User: The target is a bacterial NADH dehydrogenase, possibly just one domain of it: MAKNIVRVCCGMTCGITGSRKIMSKLEESMGLKAGEQNEENDLGFCGCTGYCHMAPNVVINDNEIHHVNPDTVTKDVEEEKKKPAGSEKPPEATAEEIMNLDFLGDL

The starting binder is an antibody Fv: VH: EVQLLESGGGLVQPGGSLRLSCAASGFTFSSLFMSWVRQAPGKGLEWVSTIELILGETYDAESVKGRFTISRDNSKNTLYLQMNSLRAEDTAVYYCAKLPDYDYDDDDDDDGFPWGQGTLVTVSS VL: QSALTQPRSVSGSPGQSVTISCTGTRSDVEKLLAVSWYQQHPGKAPKVIIYDVSKRLSGVPDRFSGSKSGNTASLTISGLQAEDEADYYCSALLHDKLLFGGGTKVTVL

Computed backbone of the complex, before any changes:
């Protein structure tokens, strides 16, 4: 099993804001295609993580990084791999922002 | 050169069904999403439905949720919109489109964001 | 109607500048993501002219520029020409929904 699980969000907001470019950079740096793994990395896509307002998003070992930039993603993922397992930043969305989603017909 | 061609439009009674097709040619595998957008006569643009091409997730406007189903056939490079329980307010020109994919790189090797010329659906009681 | 508000019409003389606003309905907590601008001439399909707020698609004249401040995006056409007479739509992504503005008719006087 790979040491690190890396997932690029391909939900509509993440995908339209750049997840294909992000995946391409990670494929190049890891020597993998999406859906493949090696000893170091298991690389793939994931669906919406619930943090669309912070798109694009990447998940590394259950930790999520936000506002990902294709030009820095390789570095950002390597930095995130160094953090303790289960370490997670608090969500940036406030309770008020989450409550305001219902005016669009979402819950 | 990417080309999108819609077909399947026509006149249908309220409550009826219709399936639209969008044949893509010259298209590369770089796109993650394809969409249907409609325009009622003399009105503005309205998003209808989007399919994400990797995991197959679909997203529908509330006005069509439960009635319209977007799908694709990879072997035919064709996008579909199955429209059921049609209503007069569904009368529109229906476009298939690649909507903007916001790559950070300014290289436009992906041939931009093409739209088809549209197919007219008329729902008349 | 539309979750993004645009003026119904704007007009200018050749060589002048016009600006089209596109404003979301929840300005205090909402930010417009992935703003794009579309041009549609009569009888034609829409085409993208600006994406990601301010990036021009290849082949679009540099007299078209886009910007965003808070919950309002703007399209500016400087050096207005007769062929710029068309309908213009903004779009934005909000929580996995694509929103279009109601459209603005640009008239060249």
């Amino acid at each position: 099993m790979a040491k690190n699980i890396v997932r690029v969000c391909c939900g509509m907001t993440c995908g339209i804001t750049g997840s294909r470019k992000i995946m391409s950079k990670l494929e190049e740096s890891m020597g993998l295609k999406a859906g493949e793994q090696n000893e170091e990395n298991d690389l793939g896509f994931c669906g919406c993580t619930g943090y669309c307002h912070m798109a694009p998003n990447v998940v590394i070992n259950d930790n999520e990084i936000h506002h990902v930039n294709p030009d820095t993603v390789t570095k950002d993922v390597e930095e995130e791999k160094k953090k303790p397992a289960g370490s997670e930043k608090p969500p940036e969305a406030t309770a008020e922002e989450i409550m305001n989603l219902d005016f669009l017909g979402d819950l | 050169e990417v080309q999108l061609l819609e077909s399947g439009g026509g006149l249908v009674q309220p409550g009826g069904s219709l399936r639209l097709s969008c044949a893509a040619s010259g298209f590369t595998f770089s796109s993650l999403f394809m969409s249907w957008v409609r325009q009622a006569p003399g009105k503005g643009l309205e998003w209808v439905s989007t399919i994400e091409l990797i995991l197959g997730e679909t997203y529908d406007a509330e006005s069509v949720k439960g009635r319209f189903t977007i799908s694709r056939d990879n072997s035919k490079n064709t996008l579909y919109l199955q429209m059921n329980s049609l209503r007069a307010e569904d009368t529109a020109v229906y476009y298939c489109a690649k909507l903007p994919d916001y790559d950070y790189d300014d290289d436009d090797d992906d041939d931009g964001f093409p739209w088809g010329q549209g197919t007219l659906v008329t729902v008349s009681s | 109607q539309s979750a993004l508000t645009q003026p119904r019409s704007v007009s200018g003389s050749p060589g002048q500048s016009v600006t089209i606003s596109c404003t979301g309905t929840r300005s205090d907590v909402e930010k417009l993501l992935a703003v794009s601008w579309y041009q549609q001439h009569p009888g034609k399909a829409p085409k993208v002219i600006i994406y990601d707020v301010s990036k021009r698609l290849s082949g679009v004249p540099d007299r078209f520029s886009g910007s965003k401040s808070g919950n309002t995006a703007s399209l500016t056409i400087s050096g207005l020409q007769a062929e710029d007479e068309a309908d213009y739509y903004c779009s934005a992504l909000l929580h996995d929904k694509l929103l279009f503005g109601g459209g603005t008719k640009v008239t060249v006087l």

Where does it sit?

Reply: It covers target C10 through R20, including exposed M12 and I16, and reaches F45, C46 and the tail at L104. Numbering is sequential along each chain, and binder residues are marked heavy or light. All structures and binding changes here are computed, with no measurement confirming them.

User: Heavy T50 contacts target M12, and heavy L55 contacts C10 and C46. Is the binder predicted to be worse after heavy T50W/L55V?

Reply: Yes, worse than the start. No reliable pose emerges. Tryptophan may crowd M12, or valine may fall short of the cysteines.

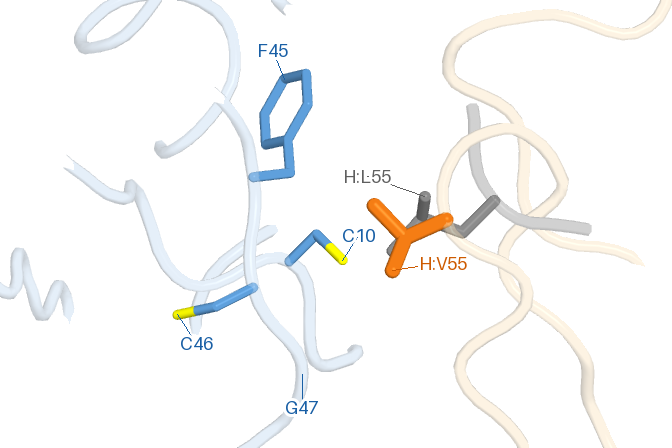
Heavy L55V near target C10, F45, C46 and G47, with the old side chain gray, the new orange and target residues blue. These views use one predicted model apiece and draw its polar contacts as dashes; a bond that most other predictions lack is treated as absent in the text.

User: Heavy L32 rests on target R20, while heavy Y59 contacts G11 and M12 and hydrogen-bonds to the M12 backbone. How does heavy L32F/Y59G alter recognition?

Reply: Predicted recognition worsens, again without a dependable pose. Glycine offers neither ring nor hydroxyl, a plausible cost, though phenylalanine may contribute.

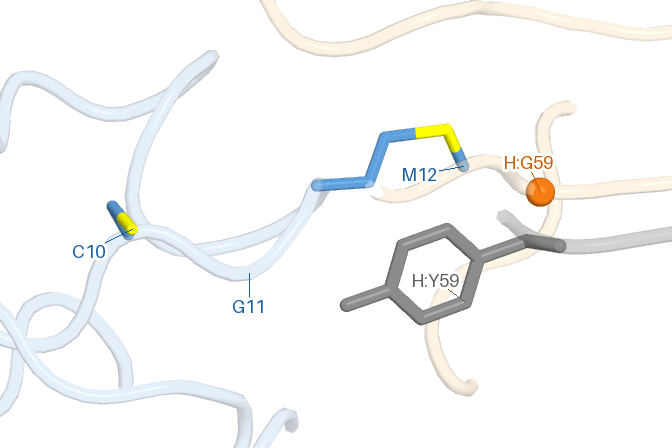
Heavy Y59G beside target C10, G11 and M12.

User: Heavy Y102 contacts target I16 and T17, with a backbone hydrogen bond to I16. Light D28 has no steady partner. What is expected of heavy Y102L with light D28I?

Reply: Probably improved binding, making this the best design so far. Leucine keeps tyrosine's contacts, and isoleucine reaches target N100 and F103 as the pose shifts. Offering the tail a hydrophobic group instead of a charge may help.

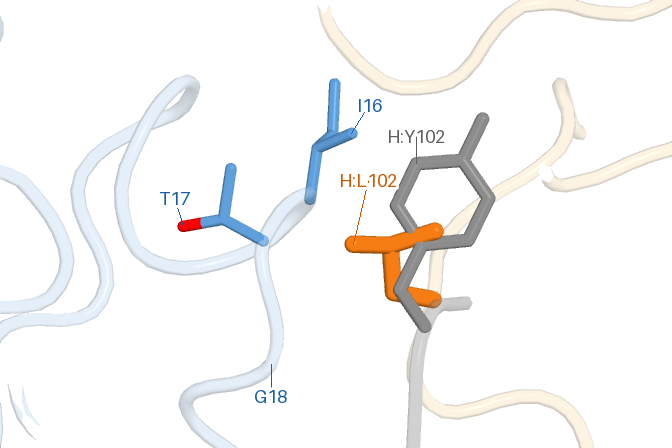
Heavy Y102L beside target I16, T17 and G18.

User: Heavy F29 has no steady target contact, and heavy F33 covers G11, M12, G15 and I16. Would heavy F29D/F33N leave binding unaffected?

Reply: No, predicted binding rises greatly, and both mutations carry forward. Aspartate finds no lasting partner and asparagine only grazes target I16, so the contacts don't explain the gain.

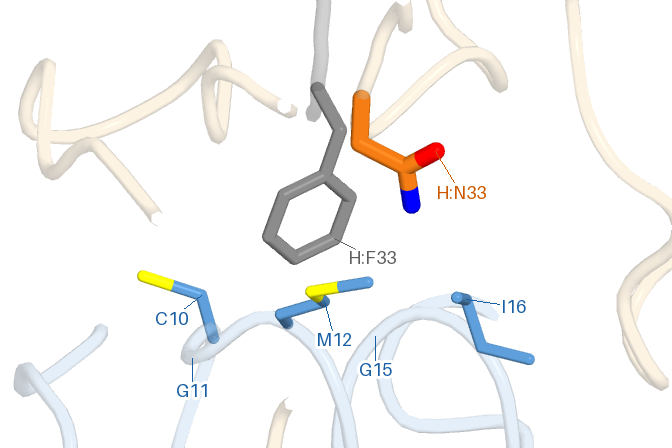
Heavy F33N near target C10, G11, M12, G15 and I16.

User: Light R26 contacts target F103, and light H95 now contacts C52, H53, L101 and L104. Does light R26L/H95M make a worse binder than the best design so far?

Reply: Yes, it is predicted to bind worse. Leucine keeps F103, but methionine loses L104. That loss might matter, although new hydrogen bonds appear elsewhere.

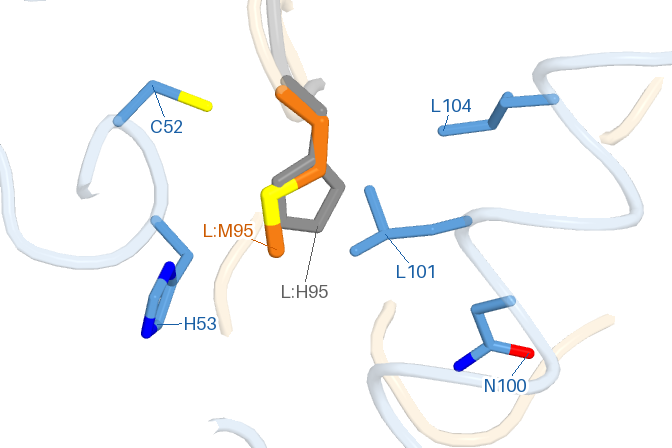
Light H95M among target C52, H53, N100, L101 and L104.

User: Heavy E52 contacts target C10, heavy E57 hydrogen-bonds to the C48 backbone, and heavy Y59 to the M12 backbone. What does heavy E52V/E57W/Y59I do to recognition?

Reply: Modelled recognition worsens sharply, and the pose is uncertain. Three polar groups become hydrophobic, perhaps leaving target backbone without partners.

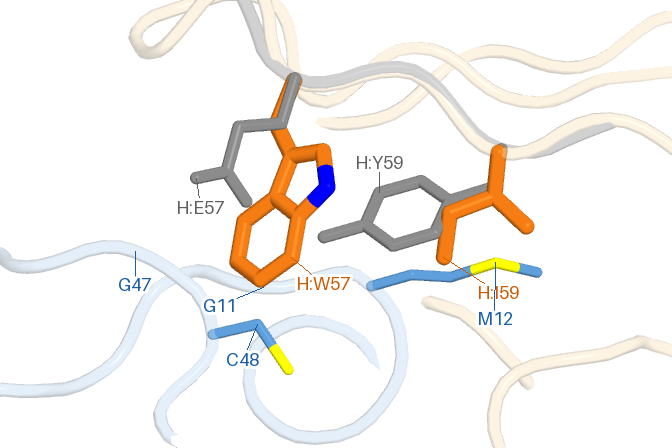
Heavy E57W/Y59I laid onto the earlier pose, near target G11, M12, G47 and C48.

User: Heavy I54 contacts target C10 and F45, heavy Y59 holds G11 and M12, and light S27 brushes E96. What is expected of heavy I54M/Y59F with light S27R?

Reply: Probably diminished binding. Methionine and phenylalanine keep the old packing, and light R27 gains a backbone hydrogen bond to target N100. Phenylalanine cannot hydrogen-bond to M12, however, which suggests the hydroxyl matters.

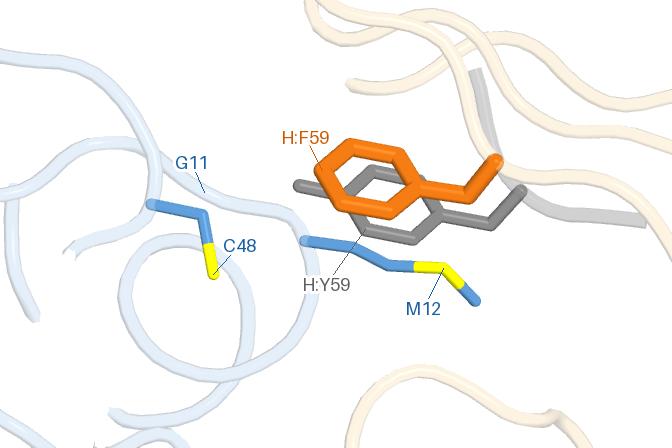
Heavy Y59F near target G11, M12 and C48.

User: Heavy N33 and P100 both graze target I16, and heavy I54 contacts C10 and F45. Would binding be unaffected by heavy N33L/I54F/P100W?

Reply: No, computed binding drops. Leucine and tryptophan both reach target M12 and I16, but phenylalanine loses C10. The pose shifts, breaking heavy L102's backbone bond to I16, so the extra bulk may displace useful contacts.

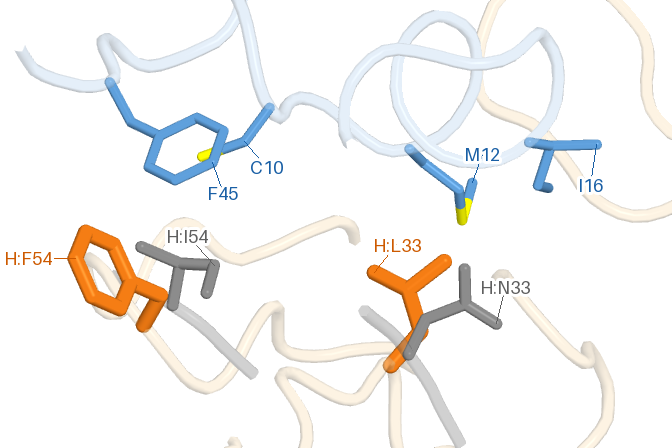
Heavy N33L/I54F near target C10, M12, I16 and F45.

User: Heavy N33 skims target I16, and heavy Y104 skims K21. Is the binder worse after heavy N33D/Y104H?

Reply: Yes, the prediction is worse. Aspartate grazes target G15, histidine still skims K21, and heavy L32 loses R20. A charge may be unwelcome beside this nonpolar stretch.

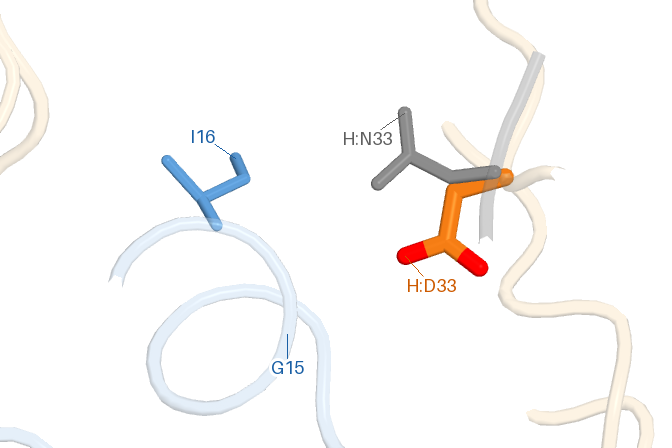
Heavy N33D beside target G15 and I16.

User: Heavy D103 contacts target G18, R20 and K21, hydrogen-bonding to the backbone of the last two. Light L94 and K97 contact target L104. How does heavy D103S with light L94G/K97M alter recognition?

Reply: Predicted recognition improves, giving a new best design so far. Serine adds a hydrogen bond to the target G18 backbone, while glycine and methionine merely brush T13 and M12. The target's tail now lies against the heavy chain, with E97 and I98 at heavy I54 and F103 at heavy R72. Either the added bond or this rearrangement could explain the gain.

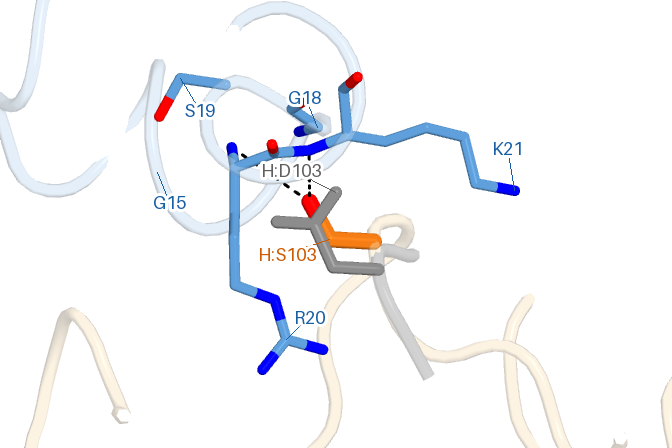
Heavy D103S near target G15, G18, S19, R20 and K21, with the old binder laid onto the new pose.

User: Heavy L32 now contacts target S19, R20 and L101, and heavy L55 contacts C10 and A93. What is expected of heavy L32I/L55I?

Reply: Probably much diminished binding. Heavy I32 contacts target G15 and R20, heavy I55 contacts C10 and C46, and the framework loses F103. Branching nearer the backbone may disturb the surface holding the tail.

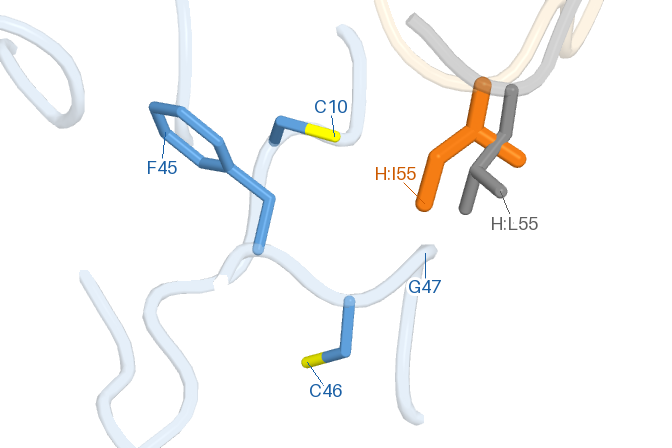
Heavy L55I near target C10, F45, C46 and G47, with the old binder laid onto the new pose.

User: Heavy E52 and L55 both contact target C10, the latter also A93. Would heavy E52Q/L55I leave binding unaffected?

Reply: No, predicted binding drops steeply. Glutamine gains a hydrogen bond to the target C10 backbone, and isoleucine trades A93 for G47. The pose shifts and heavy F27 and M34 lose target L104, so a looser tail is again a possible cause.

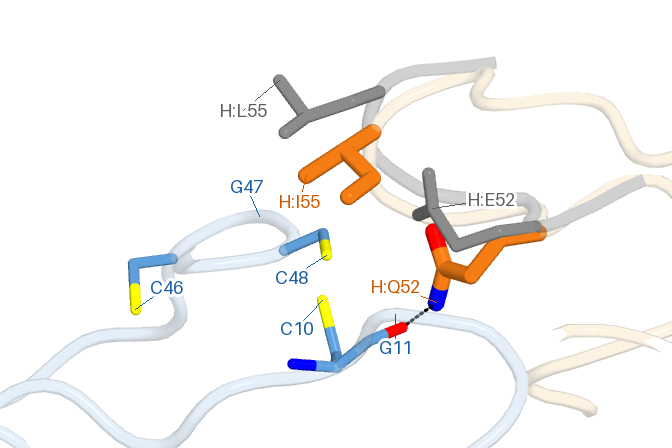
Heavy E52Q/L55I near target C10, G11, C46, G47 and C48, with the old binder laid onto the new pose.

User: Heavy T28 brushes target L104 and G105, and light H95 now only brushes H53. Does heavy T28Y with light H95Y make a worse binder?

Reply: Yes, in the model. Light Y95 gains target C52, H53 and L101, but heavy Y28 has no steady contact, and the heavy chain loses contacts with E97, L101 and L104. The light chain may be drawing the tail away.

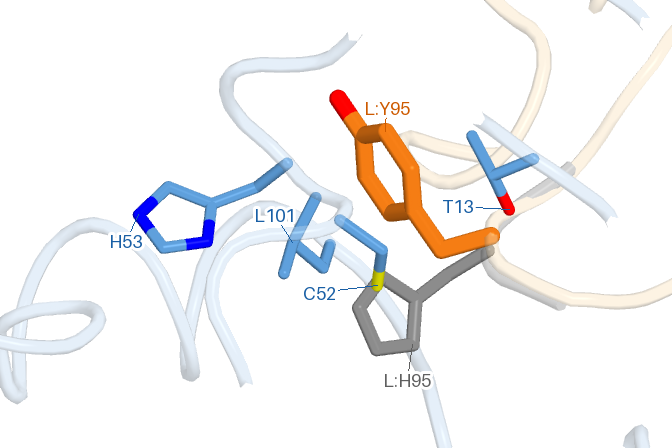
Light H95Y near target T13, C52, H53 and L101, with the old binder laid onto the new pose.

User: Heavy E52 contacts target C10, and heavy S103 hydrogen-bonds to the backbone of G18, R20 and K21. How does heavy E52Q/S103D alter recognition?

Reply: Predicted recognition worsens greatly. Glutamine again bonds to target C10, aspartate loses the G18 bond, and heavy L32 loses R20. Serine may suit this backbone better, but glutamine is also suspect, having appeared in another poor variant.

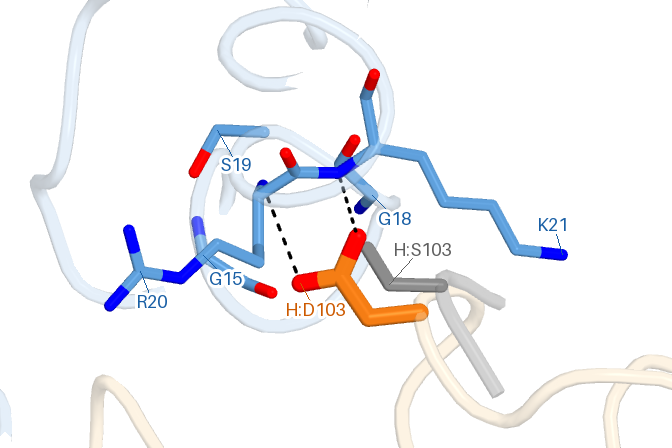
Heavy S103D near target G15, G18, S19, R20 and K21.

User: Which design is best overall?

Reply: The one carrying heavy F29D/F33N/Y102L/D103S and light D28I/L94G/K97M: VH: EVQLLESGGGLVQPGGSLRLSCAASGFTDSSLNMSWVRQAPGKGLEWVSTIELILGETYDAESVKGRFTISRDNSKNTLYLQMNSLRAEDTAVYYCAKLPDLSYDDDDDDDGFPWGQGTLVTVSS VL: QSALTQPRSVSGSPGQSVTISCTGTRSIVEKLLAVSWYQQHPGKAPKVIIYDVSKRLSGVPDRFSGSKSGNTASLTISGLQAEDEADYYCSALGHDMLLFGGGTKVTVL

It is predicted to bind far better than the start, with moderate confidence in its interface.

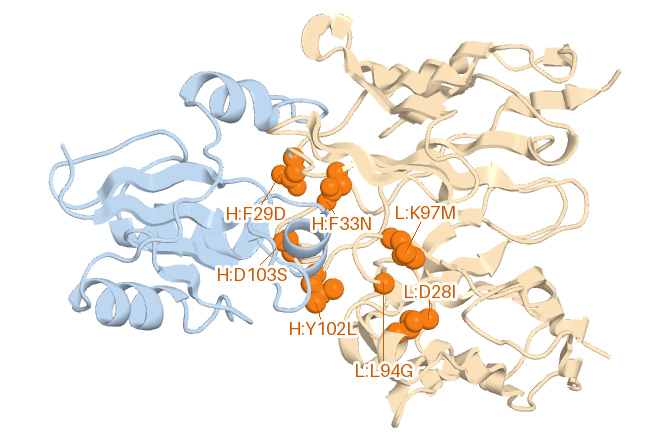
The final complex, with the target pale blue, the binder pale orange and mutated side chains as orange spheres.

User: What does this target want from a binder?

Reply: The predictions favor hydrophobic cover for target M12 and I16, from heavy W47 and light L93 and L98, with hydrogen bonds alongside. Those come from tyrosine at heavy 59 to M12, the heavy L102 backbone to I16, light D96 to T13, and a small serine at heavy 103 to G18, R20 and K21.

Around target C10 they favor keeping heavy E52, I54 and L55. The tail's L101, F103 and L104 sit against heavy F27, L32, M34, L53 and R72, though its placement varies between models.

They disfavor bulk or charge at heavy 33, where asparagine fares best, along with β-branching at heavy 55 and replacing heavy E52 or Y59. Every mutation comes with others, so these preferences remain inferences.